Minibinder mutations against CymR

The target was CymR, a bacterial helix-turn-helix transcriptional regulator, and the binder was a 63-residue minibinder.

Target sequence: MKLTLRGYYAILALTTLARNLGQENQTRLEEIAEQHPIPETFLLQIFQTLKRSGLIQSKRGAHGGFQLARSPESIRLSEIIESVEGEILPSPMNERGEGAGLNDTCSALDSFWKELRDRVKEVFDSYSLADVTERVHNRKEPMYYI

Starting binder sequence: SNEAEEYMEQGFYMTVDEFVDMLIDFREDGREFSEEKIERYAEEYGMDEEEIEEVIEDFFADQ

The two are predicted to dock like this:
């Protein structure tokens, strides 16, 4: 897995939505693009993906915006990454289906690879969007990489 | 093209059809897109005049 600009921008956008949960339930796309140097078309693509994954909702109207579909505490970092970047450490044997059936050594390697992937995913699962938002909100470093 | 490879590396490549489908998905949620707004988005993405006309035509024809 490689974290691309797509993943970075998705995290920036979601932490912005999480920070704005107070008195206001919606954030306009233009507001995010002003706070972070992200092209609006890239934000649209990210938000389409996040909406389809059930992480955000789009609201109707001329002043419509976006909001989190679930609490930041319930959204796992693994969920965010896999929504926008794809499966973390996918098996190279994905095309072979159930266990491939080549031999016992291949089956054992597939099981070990899955075990390793599950442990890496568990690290990402240990952080919520709330955890990430708190870490970046309480820092004074600007969030404008690239 | 070179631009398409850069967008794929960054994770943002879309065909014209995918771009139109994205705009339609948001319209179904009740968001409004003026022709001027769509043109600006397509220009920002790097589409040429023919592609922009196709995006606008297809977006409004789908109503």
């Amino acid at each position: 897995m490689k974290l691309t600009l797509r993943g970075y921008y998705a995290i920036l956008a979601l932490t912005t939505l999480a920070r704005n949960l107070g008195q206001e339930n919606q954030t306009r796309l233009e507001e995010i693009a002003e706070q972070h140097p992200i092209p609006e078309t890239f934000l649209l693509q990210i938000f389409q993906t996040l909406k389809r994954s059930g992480l955000i909702q789009s609201k109707r109207g001329a002043h419509g915006g976006f909001q989190l579909a679930r609490s930041p505490e319930s959204i796992r970092l693994s969920e965010i990454i896999e929504s926008v970047e794809g499966e973390i450490l996918p098996s190279p044997m994905n095309e072979r289906g159930e266990g491939a059936g080549l031999n016992d050594t291949c089956s054992a390697l597939d099981s070990f690879w899955k075990e390793l992937r599950d442990r890496v995913k568990e690290v990402f699962d240990s952080y919520s969007l709330a955890d990430v938002t708190e870490r970046v909100h309480n820092r004074k470093e600007p969030m404008y990489y690239i | 093209s070179n631009e398409a490879e850069e967008y794929m590396e960054q994770g943002f490549y879309m065909t014209v059809d995918e771009f139109v489908d994205m705009l339609i998905d948001f319209r179904e949620d009740g968001r409004e897109f003026s022709e001027e707004k769509i043109e600006r988005y397509a220009e920002e993405y790097g589409m040429d005049e023919e592609e922009i006309e196709e995006v606008i035509e297809d977006f409004f024809a789908d109503q």

The site centred on the target helix carrying T41, F42, L44, Q45 and Q48. Target L5 and R6 lay on one side, and K51, R52, S58 and F66 on the other. The starting binder met this surface with its three helices and the loops between them.

All structures and outcomes here were computed, with each verdict coming from a score of the predicted interface and none from an experiment. Every mutation was in the binder, and each design was compared with the working design, meaning the best so far, initially the starting binder.

Design 1. D21E left predicted binding essentially unchanged. Both aspartate and glutamate only grazed target Q48 from the second helix, so the longer side chain kept its charge without finding a partner. D21 stayed.

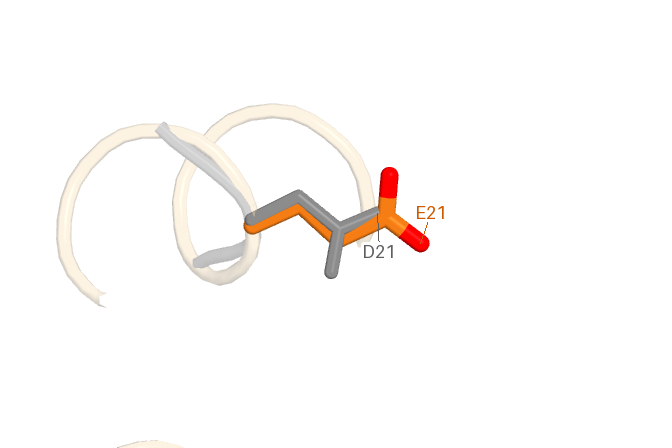
D21E, with no target residue near enough to draw; close-ups show the old side chain in gray, the new one in orange and target residues in blue. Here and below, any dashes link polar atoms that lie close in one sampled model; the text goes by what most predictions agree on, which may be fewer bonds.

Design 2. With E9Q/F26I, predicted affinity was far lower, and the binder could not be placed reliably. Binder E9 had only brushed target T4, whereas F26 had rested against target L44, F47, Q48 and F66. Replacing that ring with a shorter, branched side chain was the likelier cause, though the pair did not separate the effects. Neither mutation was kept.

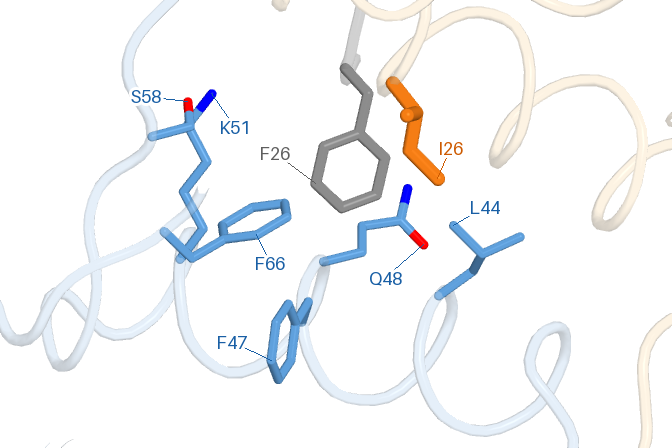
F26I with target L44, F47, Q48, K51, S58 and F66.

Design 3. Y41L improved predicted binding. In the third helix, tyrosine had lain against target E40, T41 and L44 and hydrogen-bonded to E40. Leucine gave up that bond but touched the same residues, suggesting that a compact nonpolar group sufficed. Binder Q10 also gained backbone hydrogen bonds with target T4 and R6, and binder F19 reached target T41. This became the working design.

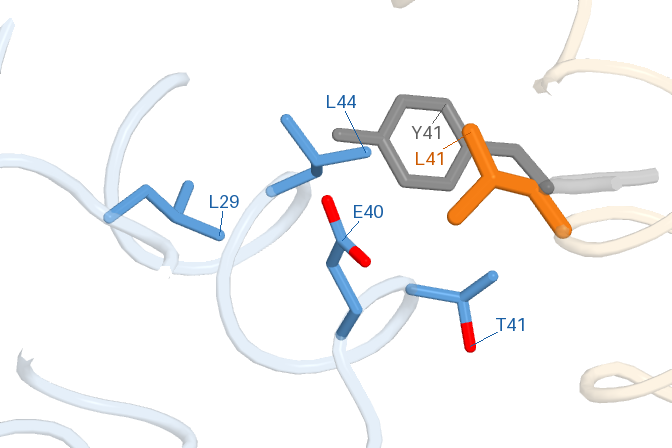
Y41L with target L29, E40, T41 and L44.

Design 4. M14Q/G30W was far inferior by the score and gave no dependable binding pose. Binder M14 had leaned on target Q45, and G30 sat in a loop just touching target R60, G61 and A62. Tryptophan may have crowded that loop, or glutamine may have been a poor substitute for methionine's nonpolar surface. Both were dropped.

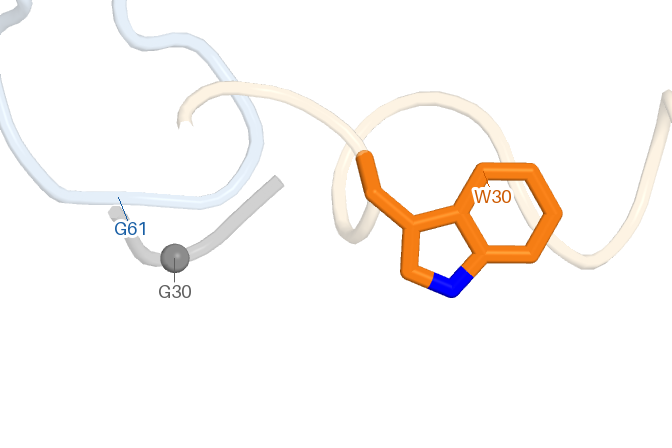
G30W near target G61, with the variant laid onto the earlier design's pose.

Design 5. F26Y/R31F made little difference to predicted affinity. Binder Y26 still touched target L44 and F66 and hydrogen-bonded to the backbone of L44 and Q48, but lost the contact with F47. At binder position 31, a salt bridge to target E30 gave way to a ring lying against target S58, G64, G65 and F66. Gains and losses may have cancelled, and the working design stood.

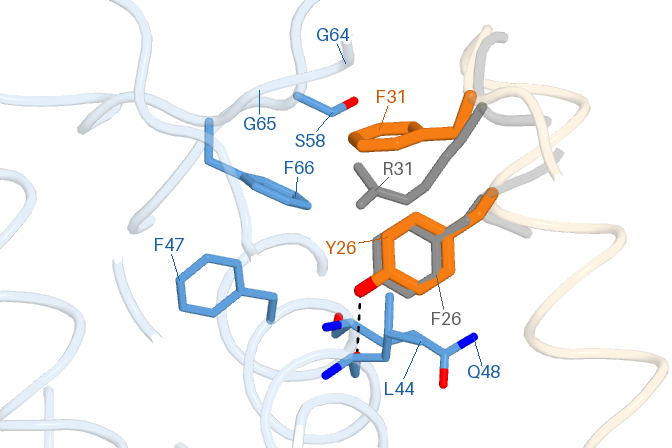
F26Y/R31F with target L44, F47, Q48, S58, G64, G65 and F66.

Design 6. F26L reduced predicted binding. Leucine reached only target L44, losing F47, Q48 and F66, despite being hydrophobic like phenylalanine. The patch appeared to need more reach or the broad face of a ring. A new backbone hydrogen bond between binder G30 and target G61 did not compensate, and F26 stayed.

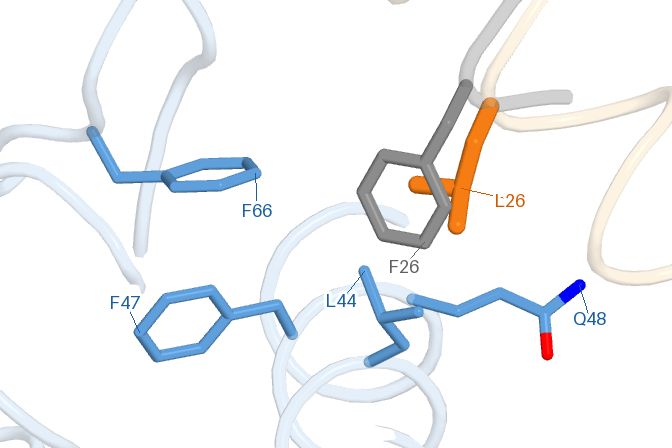
F26L with target L44, F47, Q48 and F66.

Design 7. After E28D, predicted binding was about the same. This second-helix residue hydrogen-bonded to target R60 through its backbone in both forms, which probably made side-chain length unimportant. Binder D29 added a backbone bond with target G61 to no evident benefit. The mutation was not carried forward.

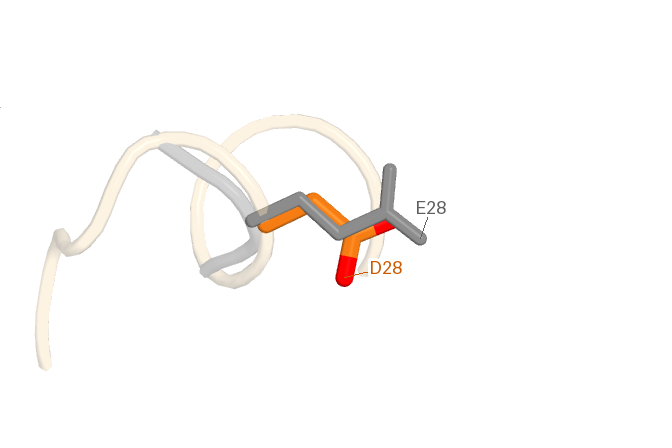
E28D, with no target residue near enough to draw.

Design 8. G30P sharply lowered predicted affinity, leaving the binder without a trustworthy placement. Glycine had made only glancing contact with target R60, G61 and A62, so lost contacts explained little. Glycine permits backbone angles that proline cannot adopt, and the loop may have depended on them, which would also fit design 4. G30 was retained.

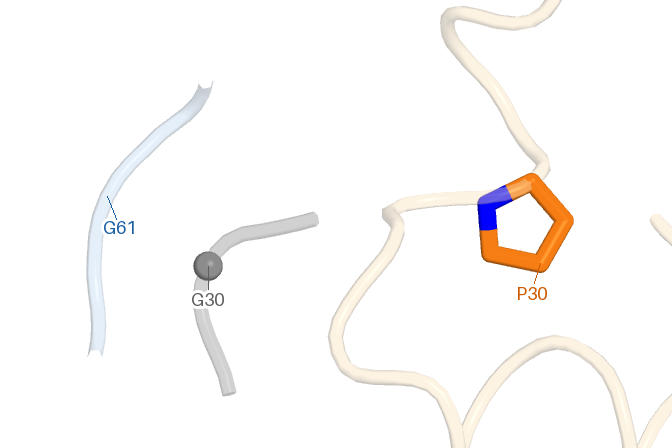
G30P near target G61, with the variant laid onto the earlier design's pose.

Design 9. M22L was level with the working design by the score. Leucine covered target L44, Q45 and Q48 as methionine had, so a medium-sized aliphatic side chain seemed sufficient. Elsewhere, binder R31 gained a salt bridge to target E40 and binder Q10 lost its backbone bond with target R6. M22 stayed.

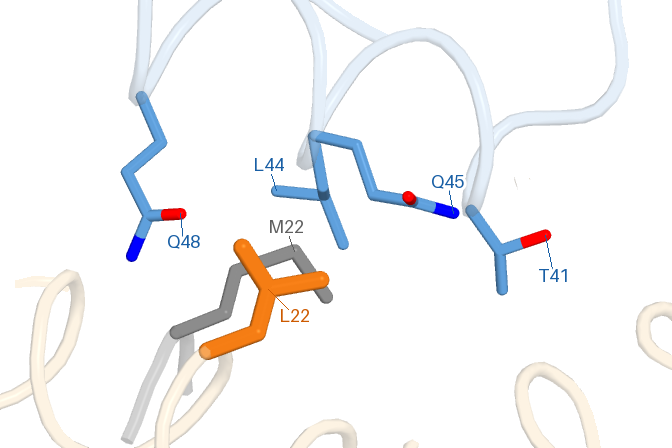
M22L with target T41, L44, Q45 and Q48.

Design 10. For E44K, predicted affinity was lower. Binder E44 had touched target P39 and E40 and hydrogen-bonded to the T41 side chain and the backbone of E40 and T41. Lysine held no lasting contact. Exposed backbone amides at the start of a helix favor a hydrogen-bond acceptor, which lysine's side chain could not supply. The mutation was dropped.

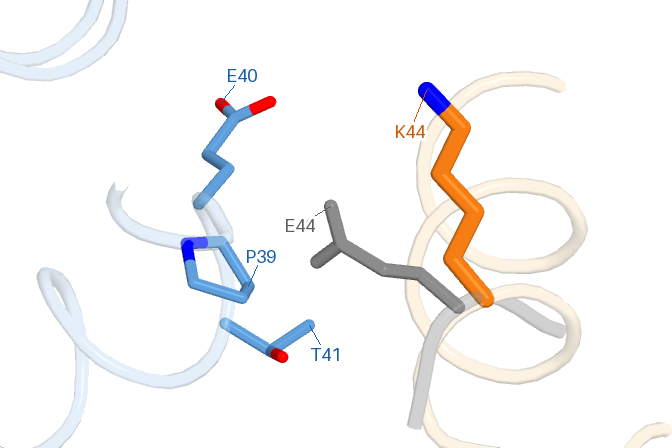
E44K with target P39, E40 and T41.

Design 11. E44Q/Y45H was superior by the score. Binder Q44 kept the hydrogen bonds to the backbone of target E40 and T41, suggesting that they needed no negative charge. Binder Y45 had rested on target T41, while H45 lay against target F42 and hydrogen-bonded to target Q45. The first helix also shifted: binder E3 and Y7 gained contacts, while Q10 lost its backbone bonds with target T4 and R6. Neither mutation could be credited alone, and both entered the working design.

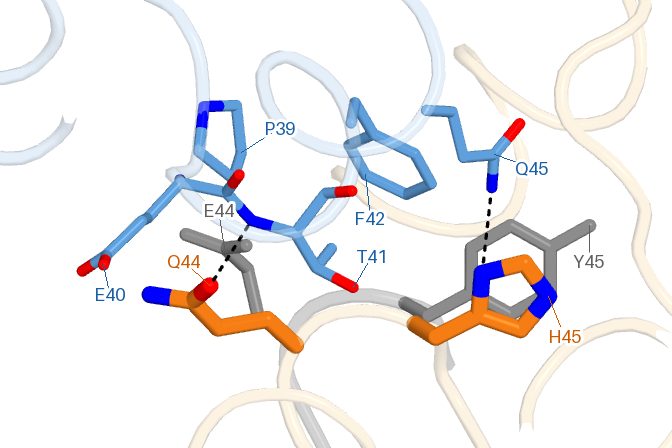
E44Q/Y45H with target P39, E40, T41, F42 and Q45.

Design 12. A4K reduced predicted binding. Alanine had skimmed target F42, and lysine found no stable partner. Binder E3 lost contact with target P39, and binder Y7 with target P37 and I38, although some contacts formed elsewhere. The long, charged side chain may have nudged the first helix away. A4 stayed.

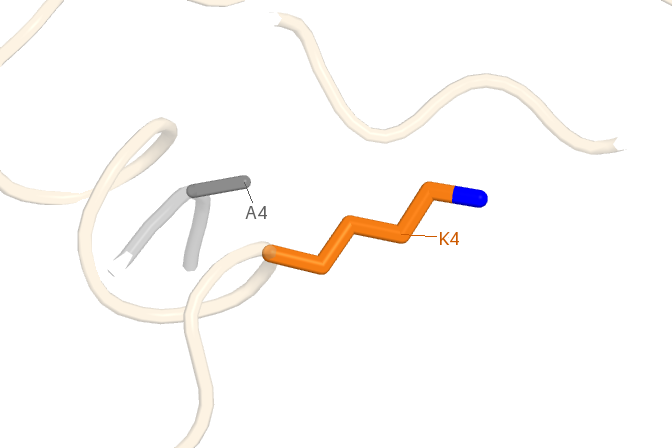
A4K, with the old binder laid onto the new pose and no target residue near enough to draw.

Design 13. F12L raised predicted affinity. In the loop after the first helix, phenylalanine had touched target R6, F42, Q45 and I46. Leucine nestled against L5, R6 and F42 and kept the backbone hydrogen bond to Q45. Binder Q10 regained its backbone bonds with target T4 and R6, while binder E3 and Y7 lost their recently gained contacts. The smaller side chain perhaps let the loop settle more closely. This became the working design.

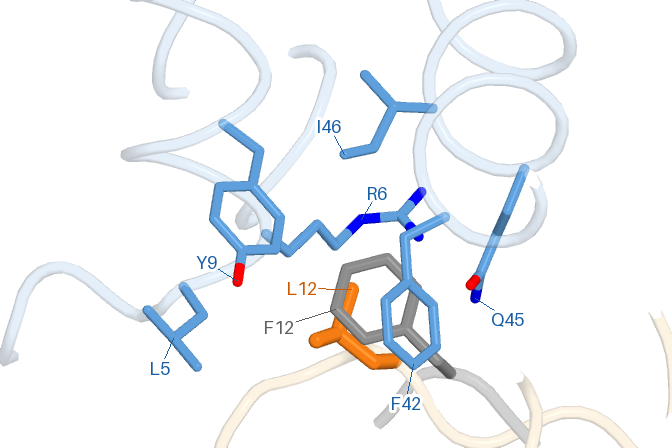
F12L with target L5, R6, Y9, F42, Q45 and I46.

Design 14. With L12H/F26M, predicted binding was greatly reduced. Binder M26 kept all of phenylalanine's partners. Binder H12 kept target R6 and the backbone bond to Q45 but lost L5 and F42, and binder Q10 and G11 lost backbone bonds to target T4 and R6. This pointed toward polar histidine fitting poorly in a hydrophobic spot, though methionine could not be cleared. Neither was kept.

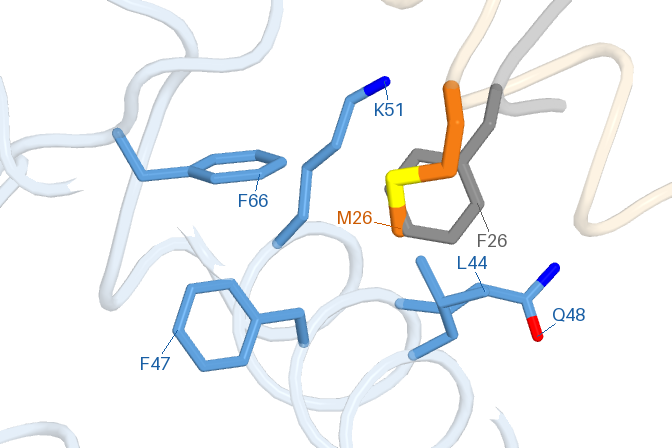
F26M with target L44, F47, Q48, K51 and F66.

Design 15. Q10Y was inferior by the score. Glutamine had touched target L5, hydrogen-bonded to its backbone, and used its own backbone to bond with target T4 and R6. Tyrosine kept only the nonpolar contact with L5, so the bulky ring may have disturbed this close approach. Second-helix contacts also rearranged, including loss of the bond from binder D25 to target Q48. Q10 stayed.

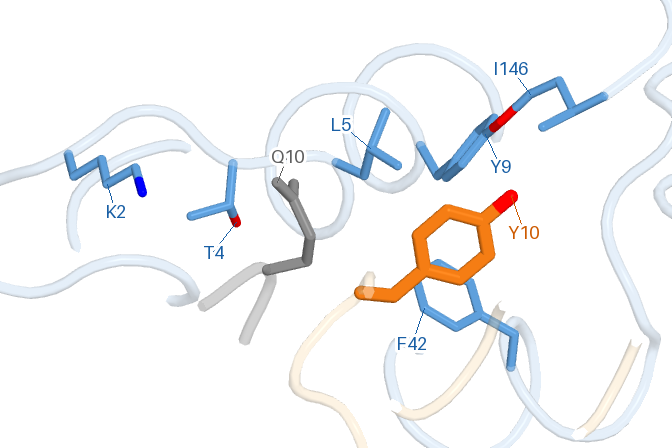
Q10Y with target K2, T4, L5, Y9, F42 and I146.

Design 16. Predicted affinity was much lower for F26Y/Q44I. Binder Y26 touched and hydrogen-bonded to target L44 but lost F47, Q48 and F66. Binder I44 lay against target P39 and T41 without glutamine's bond to the T41 backbone, and binder H45 also let go of T41. F26Y had been tolerated in design 5, which cast suspicion on isoleucine, but R31F might have compensated there. Both were dropped.

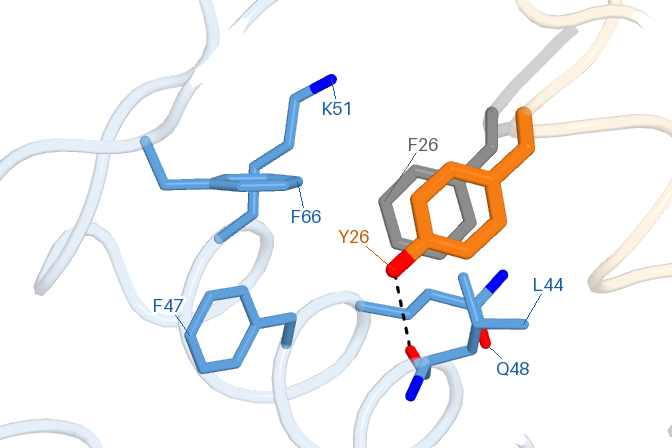
F26Y with target L44, F47, Q48, K51 and F66.

Design 17. Q10V/F33I fell far below the working design by the score. Binder V10 kept no persistent contact, forfeiting glutamine's interactions with target T4, L5 and R6. Binder I33 lost the faint contact F33 had made with target L44. The loss at position 10 agreed with design 15, but F33I could also have disturbed the binder's own core. Neither was carried forward.

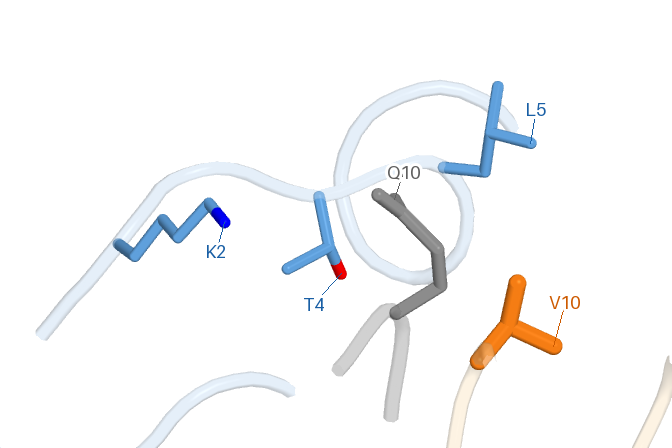
Q10V with target K2, T4 and L5.

Design 18. M22Y greatly reduced predicted binding, and no reliable complex emerged. Methionine had fitted against target L44, Q45 and Q48, as had leucine in design 9. A large, rigid ring with a polar tip was probably too much for that space. M22 stayed.

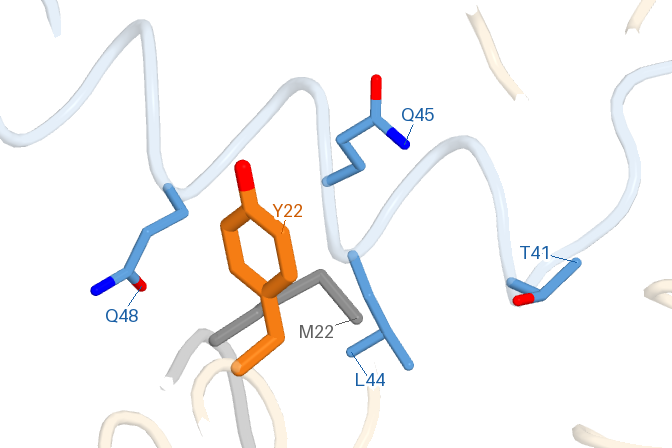
M22Y with target T41, L44, Q45 and Q48.

Design 19. F26L, now on the updated working design, again lowered predicted affinity. Leucine kept only target L44, giving up F47, Q48 and F66, and binder H45 lost its contacts with target Q45. The repeat supported the inference that leucine could not span this patch. F26 was retained.

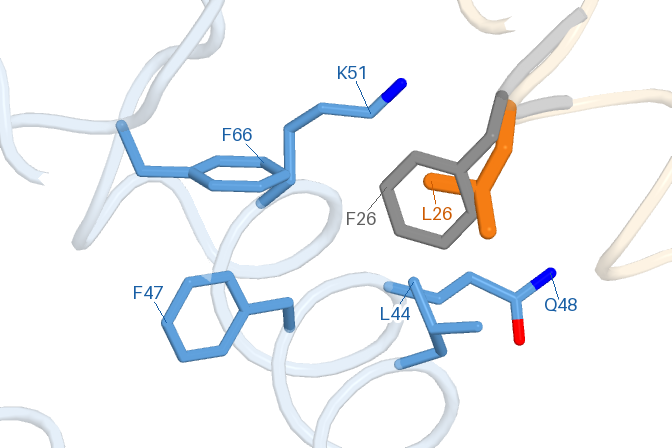
F26L with target L44, F47, Q48, K51 and F66.

The best design overall was design 13, carrying F12L/Y41L/E44Q/Y45H. It was far superior to the starting binder by the score, and its interface was predicted with confidence.

Final binder sequence: SNEAEEYMEQGLYMTVDEFVDMLIDFREDGREFSEEKIERLAEQHGMDEEEIEEVIEDFFADQ

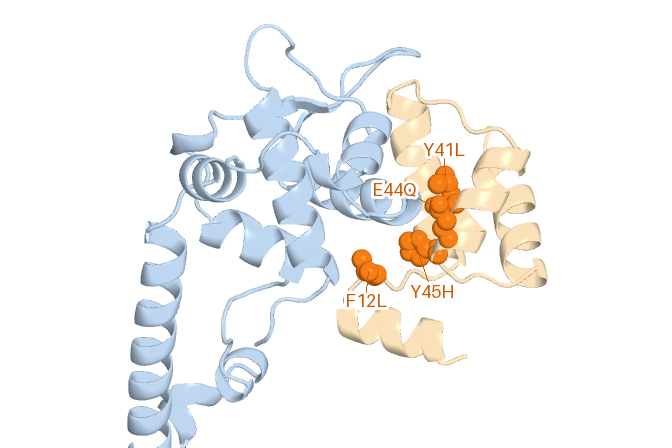
The final complex, with the target in pale blue, the binder in pale orange and side chains that differ from the start as orange spheres.

At the centre of the CymR site, the predictions favored phenylalanine at binder position 26, spanning target L44, F47, Q48 and F66, beside methionine or leucine at 22. Near target L5, R6 and F42, they favored leucine at binder position 12 and glutamine at 10. Around the start of the target's central helix, they favored leucine at binder position 41, a hydrogen-bond acceptor such as glutamine at 44, and histidine at 45, the last tested only together with E44Q. Binder D25, D29, R31 and K37 formed modelled salt bridges to target R52, K51, E30 and E40 respectively, although their individual value was not isolated.

The predictions argued against leucine at binder position 26, tyrosine at 10 or 22, lysine at 4 or 44, and proline in place of G30. V10, H12, I26, W30 and I44 in the binder were also suspect, but appeared only in pairs. Overall, the predictions favored hydrophobic side chains sized to each patch, polar groups able to reach the target's backbone, and glycine in the loop after the second helix.